The target was the glycine cleavage system H protein of Phenylobacterium zucineum.

Target sequence: MRFTKDHEWVALDGDVATIGITAHAAEQLGDVVFVEVPEVGRQVKAGDAFAVVESVKAASDVYAPVTGEVVEANEALSGAPETVNAEPEAGGWFAKVRVADPAELDGLMDKAAYDAFVANS

Starting binder sequence: SKALRKARARKALKAQERAIKRFKKQVDELEGVMSKEDRLELIREYILEKAPPKRKARKILAQ

Backbone model:
């Protein structure tokens, strides 16, 4: 699992990356009341805002950590946004992207680097 | 023109974000009078009402 400075996680299986927000991000947001996931078929570049999460405390864009095509989106989050709080790094995933440029993953943090990043923020 | 449409979209998006923020504060003041579950539902319903125009504004800004 890889991580961004914007608190996204990435789990790669073959050439398909599953993406969500970290448990830390979900905790900082508080009660999530709204999620907008990307449309399947959308082309994204690393750094594009491609989803929205909004809680009682804040609204945040979710940025694509990799370049590629959205091949699956978790539409269940639209009707059950609290899943992001309950299972942020499991059932609370936002989208799956077929990775066009696997070298982009080399620039992402591993778990230890992300934990250190969070501790120093 | 394209520039004018983007300026209108930014203004609309900012106004909607301010309205949502204000509404959240108003609902937060109902603590002790309204259950947490009911307060979350009010906020969710308000945000859902704002979602289509926010989505449209974001698409215009991404052009």
């Amino acid at each position: 699992m890889r991580f961004t400075k914007d608190h996204e996680w990435v789990a790669l299986d073959g050439d398909v990356a599953t993406i969500g927000i970290t448990a830390h991000a979900a905790e900082q947001l508080g009660d999530v009341v709204f999620v907008e996931v990307p449309e399947v078929g959308r082309q994204v570049k690393a750094g594009d805002a491609f989803a929205v999460v909004e809680s009682v405390k804040a609204a945040s864009d979710v940025y694509a950590p990799v370049t590629g095509e959205v091949v699956e989106a978790n539409e269940a989050l639209s009707g059950a946004p609290e899943t992001v709080n309950a299972e942020p790094e499991a059932g609370g995933w936002f989208a799956k992207v077929r990775v066009a440029d696997p070298a982009e993953l080399d620039g992402l943090m591993d778990k230890a680097a992300y934990d250190a990043f969070v501790a120093n923020s | 023109s394209k520039a004018l449409r983007k300026a209108r979209a930014r203004k609309a998006l900012k106004a909607q974000e301010r309205a949502i923020k204000r509404f959240k504060k108003q609902v937060d003041e109902l603590e002790g009078v309204m259950s947490k579950e009911d307060r979350l539902e009010l906020i969710r319903e308000y945000i859902l009402e704002k979602a289509p125009p926010k989505r449209k504004a974001r698409k215009i800004l991404a052009q």

All structures and effects reported here came from computational prediction, and none was measured.

## Candidate 1: L48E

The binder swap L48E, when placed in the starting design, appeared inconsequential for predicted binding. L48, in the binder's second helix, lay against target F34, and the glutamate kept that contact. Nearby, binder R44 exchanged a hydrogen bond to the backbone of target V33 for one to the backbone of G79. The methylene groups of glutamate may have covered the aromatic ring well enough to stand in for leucine. The starting design remained the reference, the best design so far and the basis for the next swap.

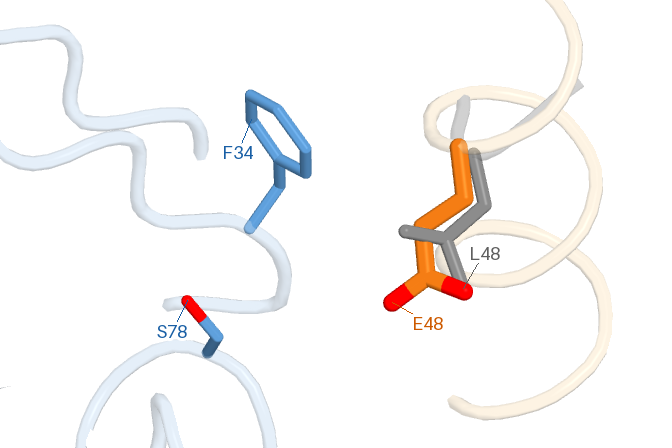
The L48E swap beside target F34 and S78, with the old side chain in gray, the new one in orange and target residues in blue. Each close-up shows one of several predicted models, with close polar atoms joined by dashes; the description keeps to bonds found in a majority of the models.

## Candidate 2: K2L

For the K2L variant, the interface with the target was predicted to bind better. Position 2 lay at the start of the binder's first helix, and neither lysine nor leucine made a stable contact with the target there. The contacts therefore did not explain the gain, although removing a positive charge from a helix N terminus can stabilize the helix. K2L was carried forward in the new reference.

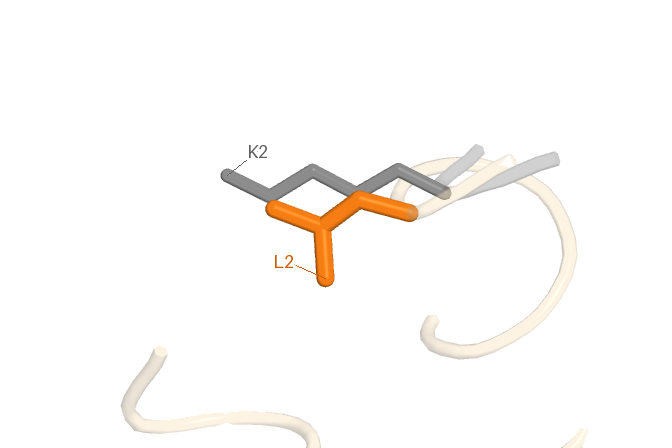
The K2L swap, with no target residue near enough to be drawn.

## Candidate 3: R55H

Once R55H was made, the modelled interaction with the target was severely undermined. In the reference, R55 of the second helix rested against target E36 and formed a salt bridge with it. Histidine retained only a hydrogen bond to that glutamate. Being shorter and mostly uncharged at neutral pH, it was probably a poor substitute for a long cation opposite a carboxylate. R55 was retained.

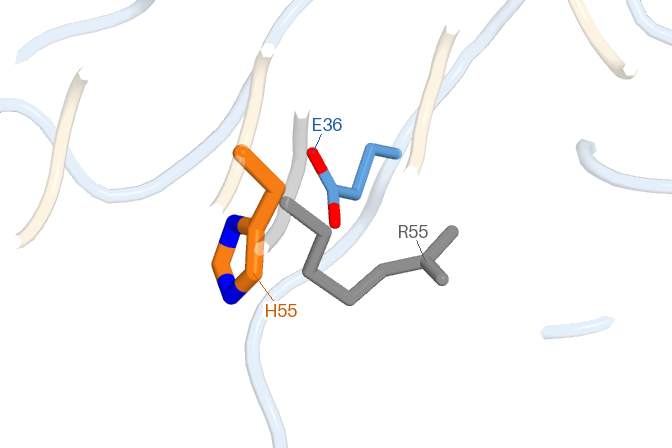
The R55H swap next to target E36.

## Candidate 4: R44S

Swapping in R44S was predicted to leave the design a much weaker binder of the target. R44, in the second helix, had donated hydrogen bonds to the backbone of target V33 and S78 and leaned on P81. The serine variant could not be placed reliably on the target, so its contacts were unknown. Arginine can bridge backbone carbonyls from separate stretches of a chain, and serine presumably lacked the reach and the donor groups to do so. The swap was discarded.

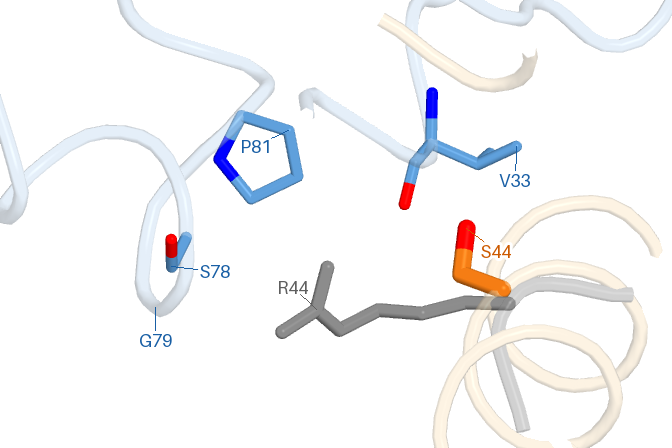
The R44S variant laid onto the reference pose, with target V33, S78, G79 and P81.

## Candidate 5: R58V

In the R58V variant, the binder's computed hold on the target was far weaker. R58, late in the second helix, had joined R55 in pairing with the carboxylate of target E36. No trustworthy binding arrangement emerged with valine, which is short, uncharged and less suited to helices. Loss of the salt bridge was a likely cause, suggesting that R55 alone could not secure this acidic site. The reference kept R58.

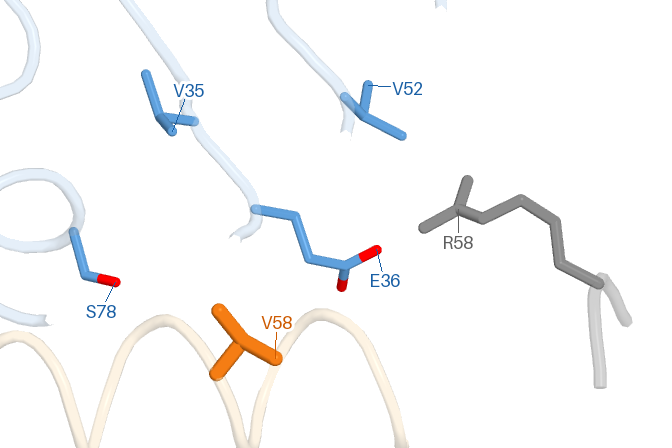
The R58V variant superimposed on the reference pose, with target V35, E36, V52 and S78.

## Candidate 6: L40D

Placed in the reference, L40D appeared strongly unfavorable to predicted binding. L40, in the second helix, had nestled against target D31, V33 and V56. Aspartate gave up that packing and brought a negative charge close to the carboxylate of D31. Repulsion between the acids, together with reduced coverage of the valines, plausibly accounted for the decline. The swap was not adopted.

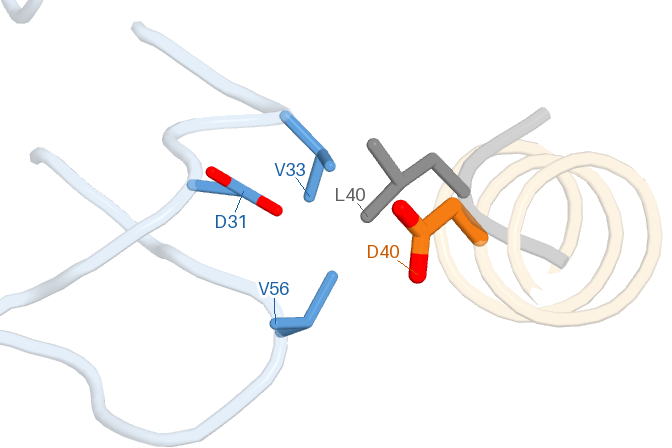
The L40D swap among target D31, V33 and V56.

## Candidate 7: A51G

For the A51G variant, the modelled interface bound much worse. The methyl group of binder A51, in the second helix, had touched target F34, whereas glycine made no lasting contact. Even this small side chain thus seemed to matter in enclosing the aromatic ring. Glycine also makes a helix more flexible, and the two effects could not be separated. A51 stayed in the reference.

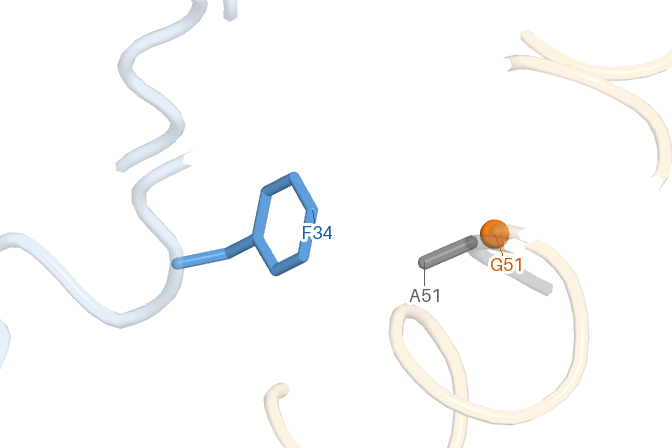
The A51G swap beside target F34.

## Candidate 8: L40K

Once L40K was made, the predicted interaction with the target was strengthened. Lysine kept the leucine's contacts with target D31 and V56 but lost the one with V33. Its hydrocarbon stem could evidently still lie along the surface, while its positive charge probably suited the neighborhood of D31, although no salt bridge was seen. This reading agreed with the opposite outcome for aspartate at the same position. L40K joined K2L in the reference.

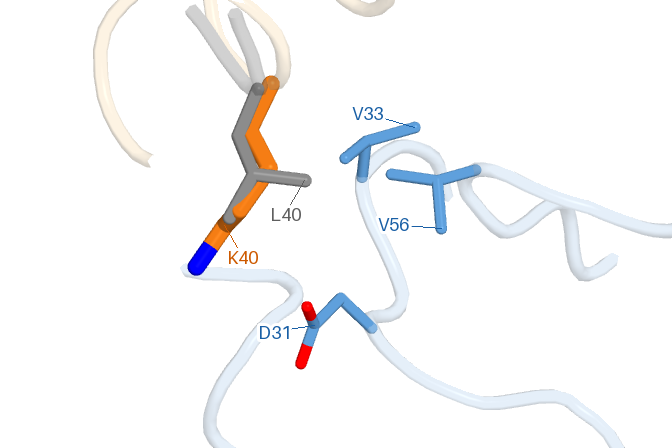
The L40K swap among target D31, V33 and V56.

## Candidate 9: I47V

Swapping in I47V was expected to make the design a far weaker binder. I47, in the middle of the second helix, had been seated against target F34 and E54. With valine, the prediction settled on no dependable complex. Because valine is also nonpolar and branched but has one carbon fewer, the result suggested that this site required close filling, which hydrophobic character alone did not supply. I47 was kept.

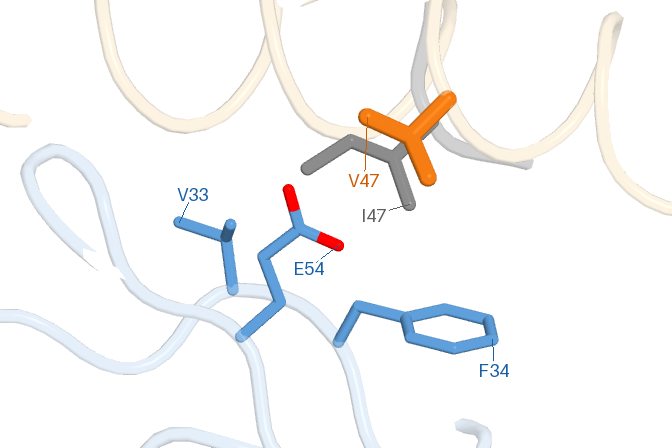
The I47V variant laid onto the reference pose, with target V33, F34 and E54.

## Candidate 10: I43R

In the I43R variant, the binder's predicted hold on the target was much weaker. I43, one turn before I47, had made a nonpolar contact with V56 in a target loop. The position of the arginine variant on the target was too uncertain for its contacts to be read. A long, charged side chain may have been hard to accommodate against the valine, so the benefit of a cation at position 40 did not extend to this neighboring site. The reference was unchanged.

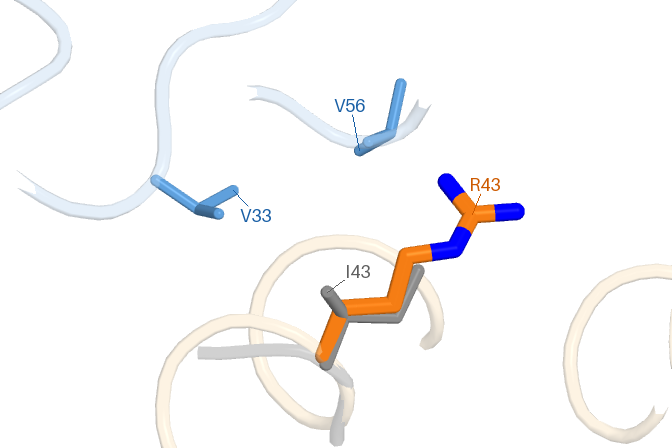
The I43R variant superimposed on the reference pose, with target V33 and V56.

## Candidate 11: P53E

The P53E swap, when introduced into the reference, appeared favorable to predicted binding. Neither proline nor glutamate at this position in the second helix engaged the target consistently. Farther along, however, binder K59 gained a salt bridge with target E39. Proline restricts the backbone, and its replacement may have let the end of the helix settle so that K59 reached the acid. Any such benefit would have been indirect. P53E was carried forward with K2L and L40K.

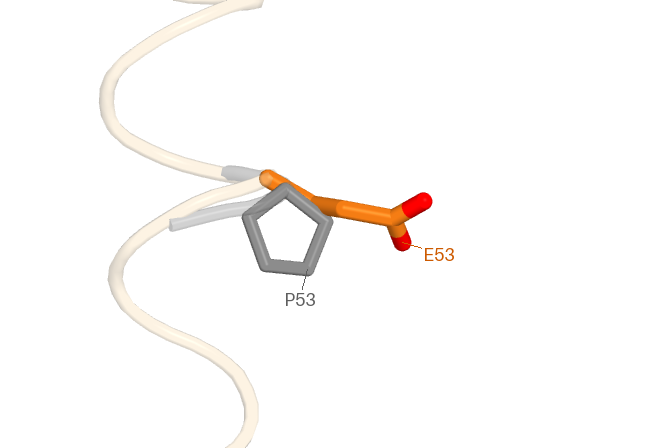
The P53E swap, with no target residue close enough to be shown.

## Candidate 12: R44Y

For the R44Y variant, the interface was computed to bind far worse. Arginine had hydrogen bonded to the backbone of target V33 and S78 and lain against V33 and P81. Tyrosine lost all of these and met F34 instead. The disturbance spread along the binder, as K40 lost its packing with target V56, L48 with F34 and R55 with E36, while K24 gained a hydrogen bond to the backbone of target A58. Taken with R44S, this implied that the site depended on arginine's shape and hydrogen bonding, for which bulk was no replacement. R44 was retained.

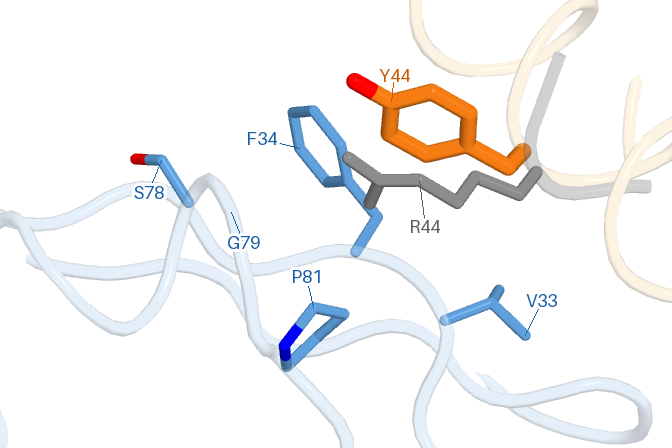
The R44Y swap with target V33, F34, S78, G79 and P81.

## Candidate 13: R55Y

Once R55Y was made, the predicted interaction was greatly undermined. Tyrosine still rested on target E36 but could not reproduce the arginine's salt bridge. Binder R58 gained a salt bridge with target D61, which did not make up the loss. Histidine had offered E36 a hydrogen bond and tyrosine offered it packing, yet both fared poorly, pointing to positive charge as the likely requirement at position 55. The swap was set aside.

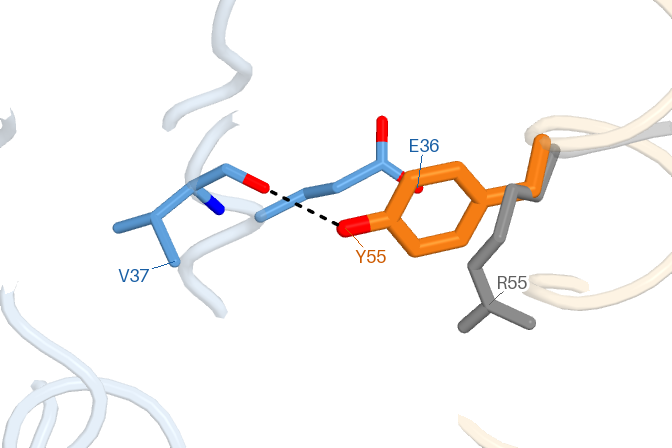
The R55Y swap next to target E36 and V37.

## Candidate 14: I47F

Swapping in I47F left the design a much weaker binder in the prediction. The isoleucine had fitted against target F34 and E54, and the phenylalanine variant yielded no well-defined complex. An aromatic ring might have paired with F34, but it was probably too large or too rigid for the available space. With both a smaller and a larger nonpolar residue disfavored, position 47 seemed to demand a precise fit. I47 remained in place.

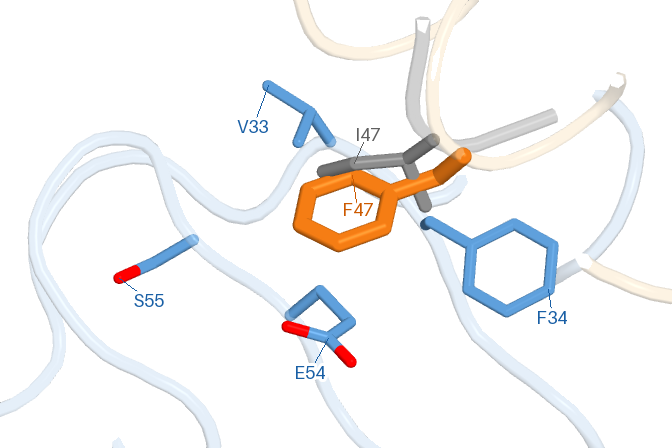
The I47F swap with target V33, F34, E54 and S55.

## Candidate 15: K54N

In the K54N variant, the binder's modelled hold on the target was far weaker. K54, in the second helix, had formed a salt bridge with target E54, which was also paired with K24 from the binder's first helix. The asparagine variant could not be positioned with any certainty. Its short, neutral amide presumably could not replace the ion pair, even with K24 still in the sequence. The reference kept K54.

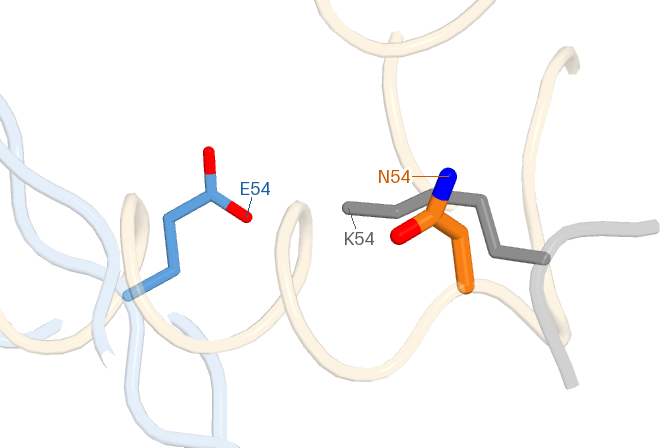
The K54N variant laid onto the reference pose, with target E54.

## Candidate 16: K40R

Placed in the reference, K40R seemed to make little difference to predicted binding. Lysine had lain against target D31 and V56. Arginine kept the V56 contact, left D31 and touched V33, adding a hydrogen bond to the backbone of V32 and a salt bridge with E82. These new polar contacts brought no clear gain, perhaps because they only offset what was given up near D31. Either long cation appeared to suit this acid-flanked site, and K40 was retained.

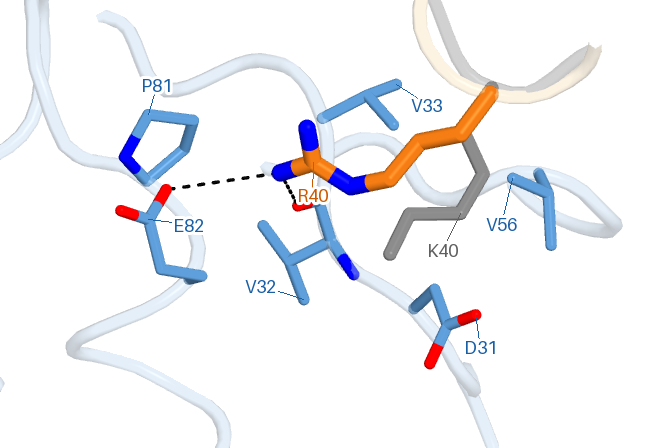
The K40R swap with target D31, V32, V33, V56, P81 and E82.

## Final design and target preferences

The best design combined K2L, L40K and P53E. It was predicted to bind far better than the starting design, and its interface was modelled with confidence.

Final binder sequence: SLALRKARARKALKAQERAIKRFKKQVDELEGVMSKEDRKELIREYILEKAPEKRKARKILAQ

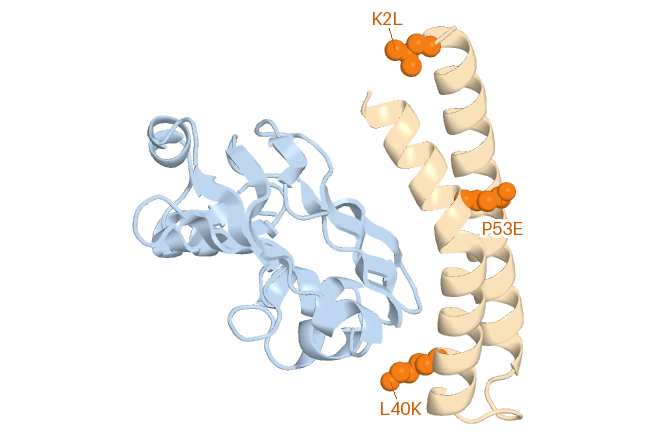
The whole final complex, with the target in pale blue, the binder in pale orange and the side chains that differ from the start as orange spheres.

The predictions favored a binder whose second helix covered a nonpolar patch on the target and met the surrounding acids with long, positive side chains. At the patch, they favored isoleucine at binder position 47 against target F34 and E54, alanine at 51 against F34, and isoleucine at 43 against V56. Position 48 was more permissive, accepting leucine or glutamate. Arginine was preferred at 44, where it reached the backbone of target V33 and S78.

Around the patch, the predictions favored binder R55 and R58 opposite target E36, K54 opposite target E54, and lysine or arginine at 40 near target D31 and E82. Binder K24, K36 and K59 also paired with target E54, D31 and E39, respectively, but were not varied. Away from direct contact, leucine at 2 and glutamate at 53 were favored for less certain reasons. The changes predicted to be worth avoiding were neutral replacements at 44, 54, 55 or 58, an acid at 40, a smaller or bulkier residue at 47, arginine at 43 and glycine at 51.